A phenylalanine sits on a strand of the DUF1617 family protein from Shouchella clausii, beside helices that carry both greasy and acidic side chains. This surface is the site for our binder, a nanobody. Every structure here is a computer model of the two proteins together, and every binding outcome is a prediction, not a measurement.

Target: MQVKIKYAYLNATADLFYQMPARGKRSRHLVRVIKVIDERLKLIDEQKMELIKEHSHLNEDGEPKVIKTEDGEHFDIKDLEAFKKDIDELMNESLVIDGGDYEETLLTVKDILLNTDREFQGKEAVLYNYLCEQFEQC

Starting nanobody: QVQLVESGGGLVQAGGSLRLSCAASGFTDLSLVRYWYRQAPGKEREWVAAIRGIRGLTEYADSVKGRFTISRDNAKNTVYLQMNSLKPEDTAVYYCYVFRSGGYWGQGTQVTVSA

This is the structural model for those sequences.
């Protein structure tokens, strides 16, 4: 069993799983998936900062230059469209959770998702449908 | 228009406490990570703390763990940094930051810790 989740959805997915009511084994398995997601989010944050460094004018110390405006400071991005393209490319990558040690965990979370009576609307309903598709393809 | 405004800095004796605030406007998305950074004179800006998501996931630099607490009030779109057991090496300008379209910084608030 293998589940793929786009980086762009990882934070909202962890929040959705955090809010799911569960007890015992089901709660432990939700937390395990949340931890896998949170570990990847930390790495993604580091990768975003590397993209900022690549796309920014640098100061004398080799760090991204910060410029002052009337509203505060921000990074001096050389080419905003190129930067946005690289950020979009990163955020369209996927976390892949392979079965193996996670096989039972993924099956438990799939059962929780597909059998919940929780109501979803708006962006959260779109996310829920996406997650159901990702878990059903496995 | 994203705006970040820090406040609450000042002069305090070692062992003292301060609470910083960062009021934000131009976004309400909880998926955006809210950061505190600091910059001592002649040094690079360094990360201090972060908070994200409805679950309120927090992270801290090792140098501040157990002494600093990040929190937020979503109704006010404001993030706080409670700083306890302050040391002279905590002296810096403290900035809040959000990653959106290359990132936005506030103007900073000075924290000075005297021996």
């Amino acid at each position: 069993m293998q589940v793929k989740i786009k980086y762009a959805y990882l934070n909202a997915t962890a929040d959705l799983f955090y809010q799911m009511p569960a007890r015992g084994k089901r709660s432990r398995h939700l937390v395990r998936v949340i931890k896998v997601i949170d570990e990847r989010l930390k790495l993604i944050d580091e990768q975003k900062m590397e993209l900022i460094k690549e796309h920014s004018h640098l100061n004398e110390d080799g760090e991204p230059k910060v410029i002052k405006t009337e509203d505060g400071e921000h990074f001096d991005i050389k080419d905003l469209e190129a930067f946005k393209k690289d950020i979009d490319e990163l955020m369209n990558e996927s976390l892949v959770i392979d079965g193996g040690d996670y096989e039972e965990t993924l099956l438990t979370v799939k059962d929780i998702l597909l059998n919940t009576d929780r109501e979803f609307q708006g962006k959260e309903a779109v996310l829920y449908n996406y997650l159901c598709e990702q878990f059903e393809q496995c | 228009q994203v705006q970040l405004v820090e406040s609450g800095g000042g002069l305090v004796q070692a062992g003292g406490s301060l609470r910083l605030s960062c009021a934000a406007s131009g976004f309400t998305d909880l998926s955006l990570v809210r950061y505190w950074y600091r910059q001592a004179p002649g040094k690079e800006r360094e990360w201090v703390a972060a908070i994200r998501g409805i679950r309120g996931l927090t992270e801290y630099a090792d140098s501040v763990k157990g002494r600093f607490t990040i929190s937020r009030d979503n109704a006010k779109n404001t993030v706080y940094l409670q700083m306890n057991s302050l040391k002279p090496e905590d002296t810096a300008v403290y900035y809040c930051y959000v990653f959106r379209s290359g990132g936005y910084w506030g103007q900073g608030t000075q924290v000075t810790v005297s021996a």

Residues are numbered sequentially along each chain, without an antibody scheme. Mutations are always in the binder, and each mutant is built on and compared with the reference, the best design so far.

## p.Tyr97Thr and p.Gly102Leu

In CDR3, Tyr97 rests against that phenylalanine, target Phe75, while Gly102 grazes target Ile52, Phe75 and Phe83. Together, p.Tyr97Thr and p.Gly102Leu leave the nanobody a far weaker predicted binder. No reliable pose emerges, so lost aromatic packing and crowding by leucine both remain possible causes.

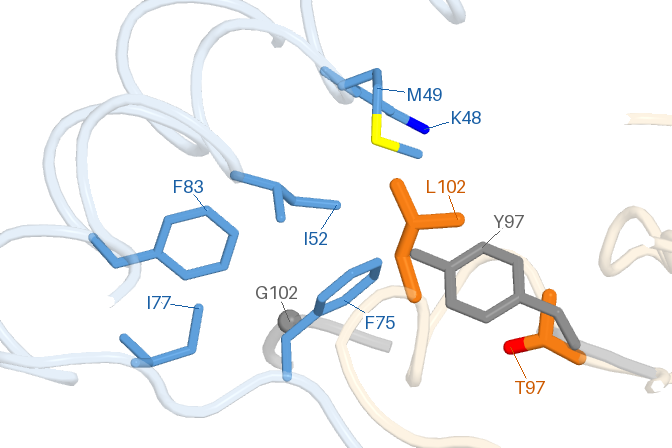
Mutations p.Gly102Leu and p.Tyr97Thr overlaid on the reference pose near target Ile52, Phe75 and Phe83, with old side chains gray, new ones orange and target residues blue. These views use one predicted model apiece and draw its polar contacts as dashes; only those that persist from model to model count as bonds in the text.

## p.Gly53Glu and p.Phe99Tyr

CDR2's Gly53 brushes target Asn11 and Asp15, and CDR3's Phe99 nestles among target Lys48, Ile52, Phe83 and Ile87. Binding is modelled for p.Gly53Glu with p.Phe99Tyr, which hurts it badly. Glu53 finds no stable partner, Tyr99 only skims the pocket, and binder residues 54 and 55 lose their backbone hydrogen bonds to Asp15. Either a hydroxyl in a greasy pocket or an acid near an acid could be responsible.

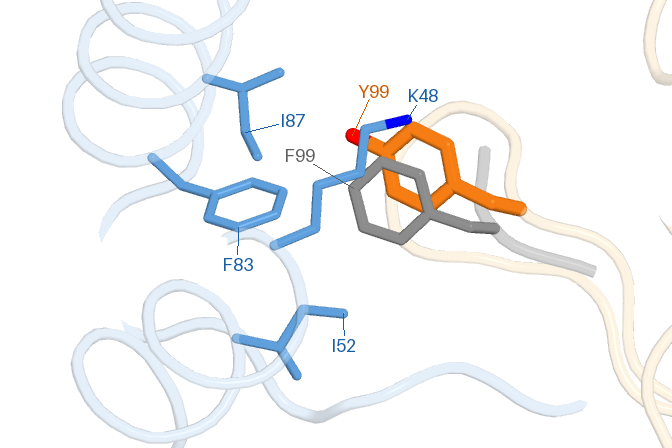
Mutation p.Phe99Tyr with target Lys48, Ile52, Phe83 and Ile87.

## p.Tyr35Leu and p.Ile54Glu

CDR1's Tyr35 just reaches target Asp45. CDR2's Ile54 lies against target Asp15 and Gln19, its backbone hydrogen-bonding to the aspartate. The complex bearing p.Tyr35Leu and p.Ile54Glu is predicted to be far looser than the reference. Its geometry is uncertain, though repulsion between Glu54 and Asp15 is a plausible contributor.

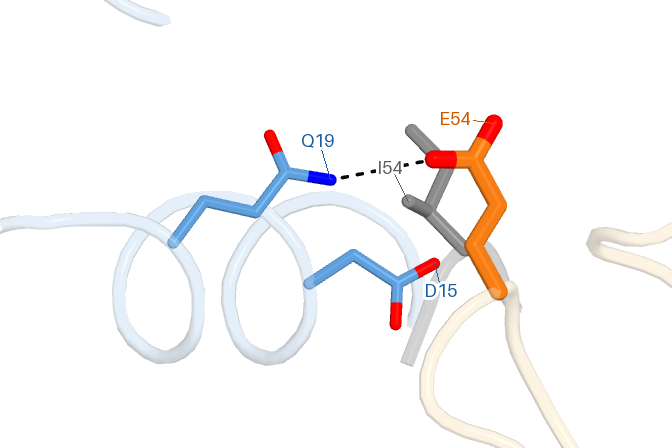
Mutation p.Ile54Glu with target Asp15 and Gln19.

## p.Leu30Thr and p.Ser101Leu

Leu30 in CDR1 has no lasting target contact, and Ser101 in CDR3 lightly touches target Leu80 and Phe83. The pair p.Leu30Thr and p.Ser101Leu leaves a binder predicted to be about equally good, so the reference stays. Leu101 meets target Lys84, while binder Glu59 loses its salt bridge to target Lys42, perhaps an even trade.

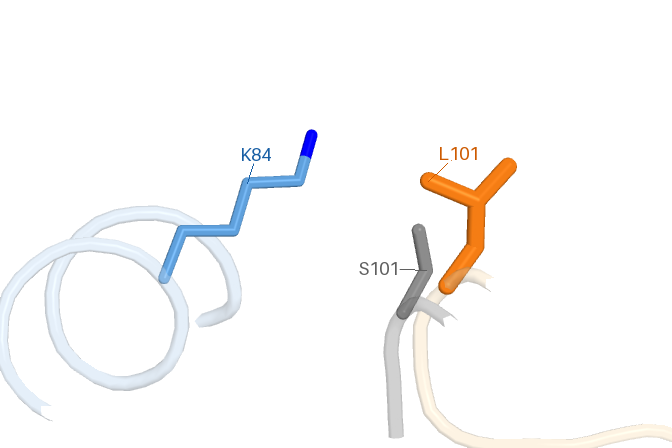
Mutation p.Ser101Leu with target Lys84.

## p.Arg55Phe

CDR2's Arg55 forms salt bridges with target Asp15 and Asp38, hydrogen-bonds to target Asn11, and lies along target Ala14 and Tyr18. Binding is computed for p.Arg55Phe, which damages it severely. The mutant has no dependable pose. A ring offers bulk, but presumably cannot replace arginine's charge and hydrogen bonds.

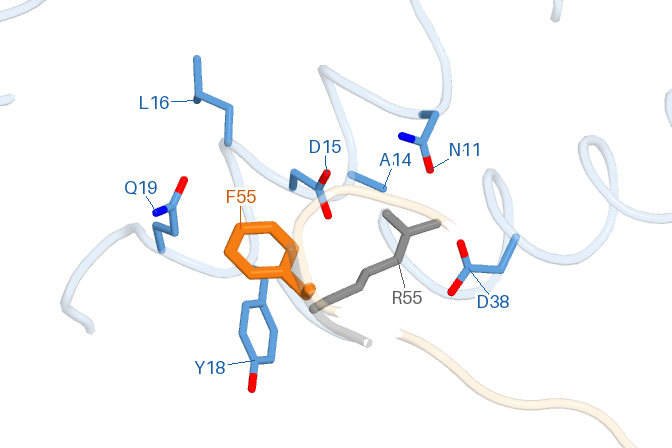
Mutation p.Arg55Phe overlaid on the reference pose near target Asn11, Asp15, Tyr18 and Asp38.

## p.Val33Ala and p.Gly103Lys

CDR1's Val33 grazes target Asp45, and CDR3's Gly103 skims target His74 and Phe75. With p.Val33Ala and p.Gly103Lys, the complex is expected to be much looser. There is no trustworthy pose to explain why or to separate the two mutations.

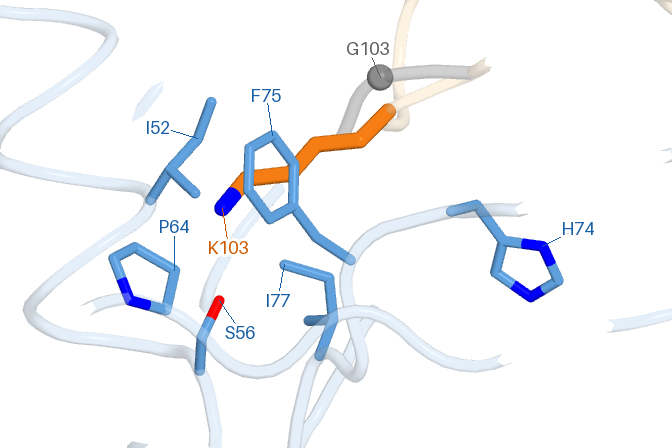
Mutation p.Gly103Lys overlaid on the reference pose near target Ile52, His74 and Phe75.

## p.Arg55Met

Mutation p.Arg55Met puts a flexible, neutral chain in place of the arginine bridging target Asp15 and Asp38. It leaves a far weaker predicted binder, again without a settled pose. Since neither phenylalanine nor methionine substitutes, arginine's polar, charged tip is probably what counts.

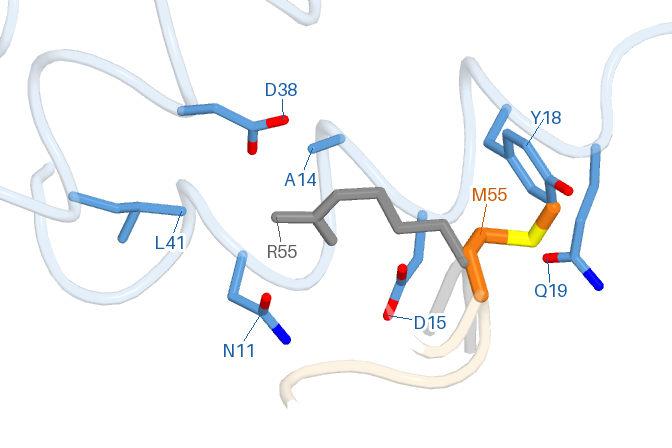
Mutation p.Arg55Met overlaid on the reference pose near target Asn11, Asp15 and Asp38.

## p.Phe99Leu

Phe99 fills the pocket of target Lys48, Ile52, Phe83 and Ile87. Binding is modelled for p.Phe99Leu, which weakens it. Leucine keeps only the Lys48 contact, suggesting that a side chain here needs reach as well as hydrophobicity.

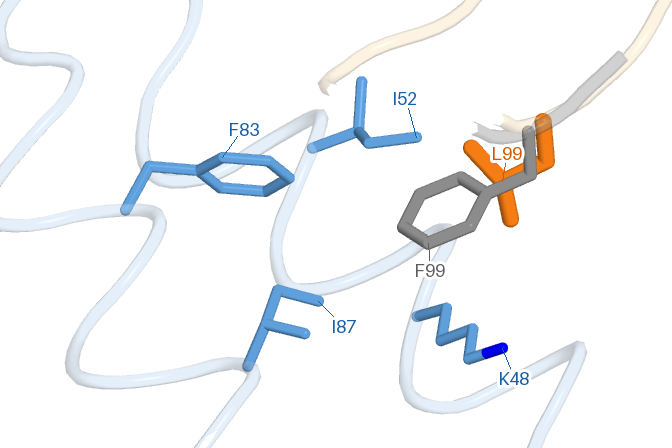
Mutation p.Phe99Leu with target Lys48, Ile52, Phe83 and Ile87.

## p.Arg52Ser and p.Tyr97Val

CDR2's Arg52 leans on target Leu41 and pairs with target Asp45, while Tyr97 meets target Phe75. The complex carrying p.Arg52Ser and p.Tyr97Val is predicted to be far looser. The binder cannot be placed with confidence, and the shorter side chains probably give up both a salt bridge and ring packing.

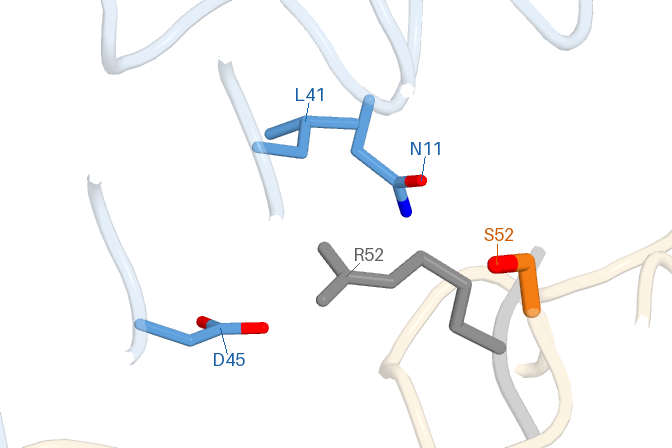
Mutation p.Arg52Ser with target Asn11, Leu41 and Asp45.

## p.Val33Thr

Val33, at the edge of target Asp45, trades a methyl for a hydroxyl in p.Val33Thr. This leaves a stronger predicted binder, which becomes the reference. Thr33 holds no steady contact itself, but binder Tyr35 now presses against Asp45, and binder Tyr97 against target Met49. The benefit may therefore be indirect.

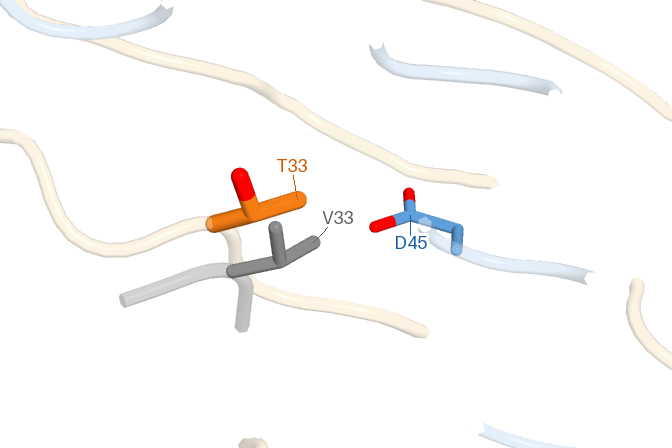
Mutation p.Val33Thr with target Asp45.

## p.Ser31Tyr and p.Tyr35Gly

In this reference's CDR1, Ser31 makes a backbone hydrogen bond to target Asn11, and Tyr35 both touches and hydrogen-bonds to target Asp45. Binding is computed for p.Ser31Tyr with p.Tyr35Gly, which sharply reduces it. No convincing pose results. Glycine may leave a hole, or the new tyrosine may not fit.

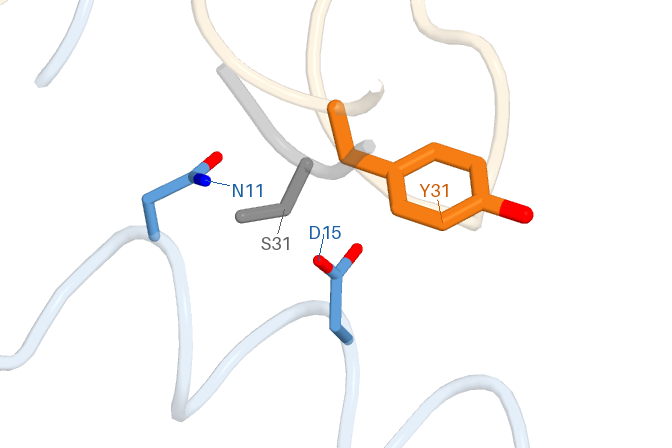
Mutation p.Ser31Tyr with target Asn11 and Asp15.

## p.Ile54Leu and p.Leu57Ala

In CDR2, Ile54 sits against target Asp15 and Leu57 against target Asp38. The complex with p.Ile54Leu and p.Leu57Ala is predicted to be tighter, and both carry forward. Leu54 preserves the packing and backbone hydrogen bond to Asp15, while Ala57 hardly reaches Asp38. Removing a greasy group from beside a carboxylate might help, but the contacts show no clear cause.

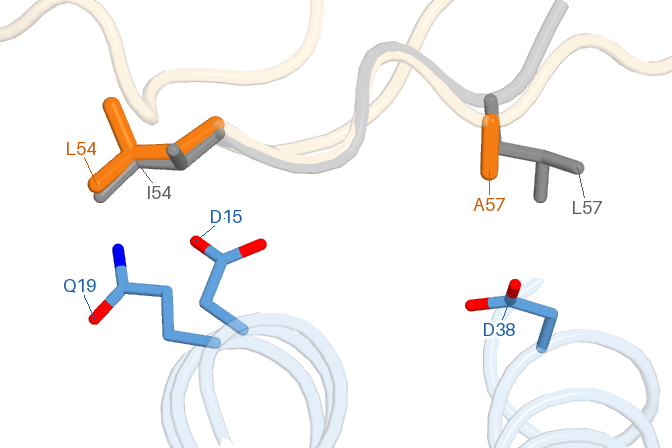
Mutations p.Ile54Leu and p.Leu57Ala with target Asp15, Gln19 and Asp38.

## p.Tyr97Trp and p.Phe99Leu

Tyr97 now touches target Met49 and Phe75, and Phe99 still occupies its pocket. Combining p.Tyr97Trp with p.Phe99Leu leaves a much weaker predicted binder. Trp97 adds a contact with target Ile52, but Leu99 again keeps only target Lys48. The larger ring apparently cannot compensate, and may carry its own cost.

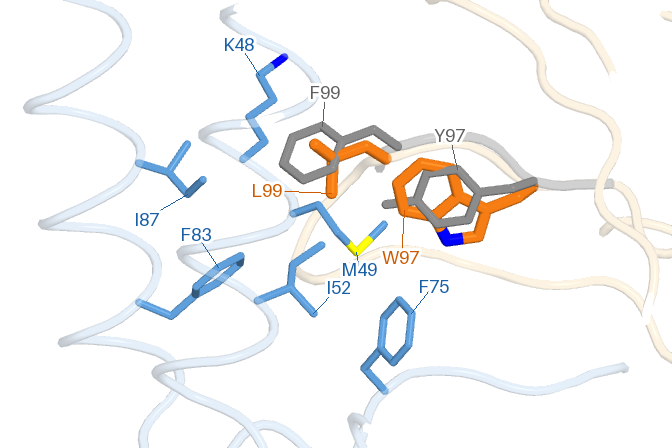
Mutations p.Phe99Leu and p.Tyr97Trp with target Lys48, Met49, Ile52, Phe75 and Phe83.

## p.Ser101Glu and p.Gly102Arg

Ser101 and Gly102 both brush target Phe83, and the glycine also skims target Ile52 and Phe75. Binding is modelled for p.Ser101Glu with p.Gly102Arg, which improves it, so both join the reference. Glu101 remains peripheral. Arg102 lies against target His74 and Leu80 and hydrogen-bonds to His74 and the Phe75 backbone. These contacts could explain the gain, though neither mutation is tested alone.

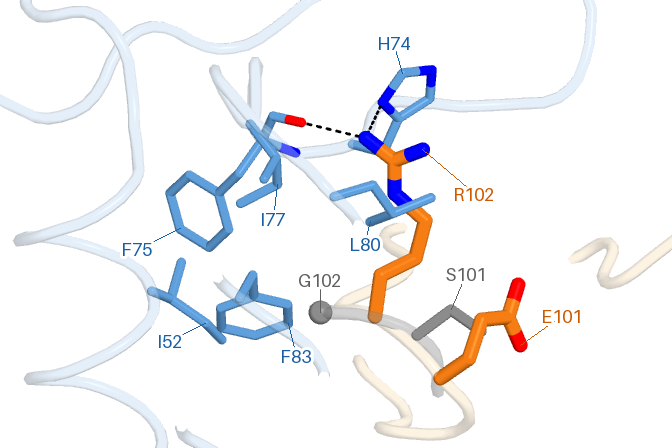
Mutations p.Gly102Arg and p.Ser101Glu with target His74, Phe75, Leu80 and Phe83.

## p.Gly53Leu and p.Gly103Asp

Gly53 makes glancing contact with target Asn11 and Asp15, as Gly103 does with target His74 and Phe75. The complex bearing p.Gly53Leu and p.Gly103Asp is expected to be tighter, and both are kept. Asp103 fits against target Ile52, His74 and Phe75 and hydrogen-bonds to the Phe75 backbone.

Leu53 has no stable partner, but nearby contacts shift. Binder Arg52 gains a salt bridge to target Asp38, and Leu54 reaches target Gln19, while binder residues 54 and 55 lose their backbone hydrogen bonds to Asp15. Either loop could supply the improvement.

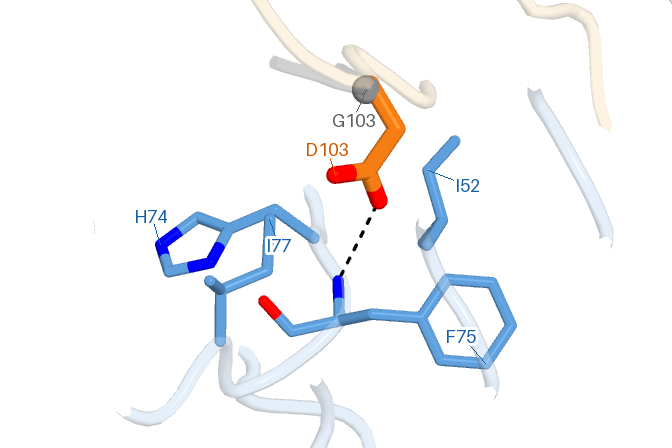
Mutation p.Gly103Asp with target Ile52, His74, Phe75 and Ile77.

## The resulting design

This last mutant is the best overall, predicted to bind far better than the start. It carries p.Val33Thr, p.Gly53Leu, p.Ile54Leu, p.Leu57Ala, p.Ser101Glu, p.Gly102Arg and p.Gly103Asp.

Final nanobody: QVQLVESGGGLVQAGGSLRLSCAASGFTDLSLTRYWYRQAPGKEREWVAAIRLLRGATEYADSVKGRFTISRDNAKNTVYLQMNSLKPEDTAVYYCYVFRERDYWGQGTQVTVSA

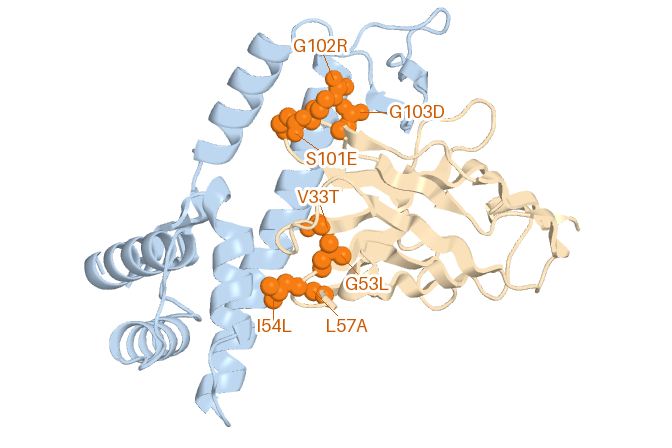
The whole final complex, with the target pale blue, the binder pale orange and side chains that differ from the start as orange spheres.

## What this target wants

Facing the target's acidic Asp15, Asp38 and Asp45, the predictions favor positive charge and hydrogen bond donors. The case is clearest for binder Arg55, while Arg52 and Tyr35 are changed only in double mutants. The target pocket around Ile52, Phe83 and Ile87 favors phenylalanine at binder position 99, with Tyr97 alongside.

Along the target strand at His74 and Phe75, the favored design offers side chains that hydrogen-bond to backbone, Arg102 and Asp103. Its framework residues Arg45 and Trp105 hold target Glu73, and a small polar threonine at 33 seems to help its neighbors settle.

The predictions argue against a neutral, greasy residue at binder position 55 or a smaller one at 99. More tentatively, since the mutations come in pairs, they discourage acids at 53 and 54, tyrosine at 99, leucine at 102, lysine at 103, and trimming the side chains at 35, 52 and 97.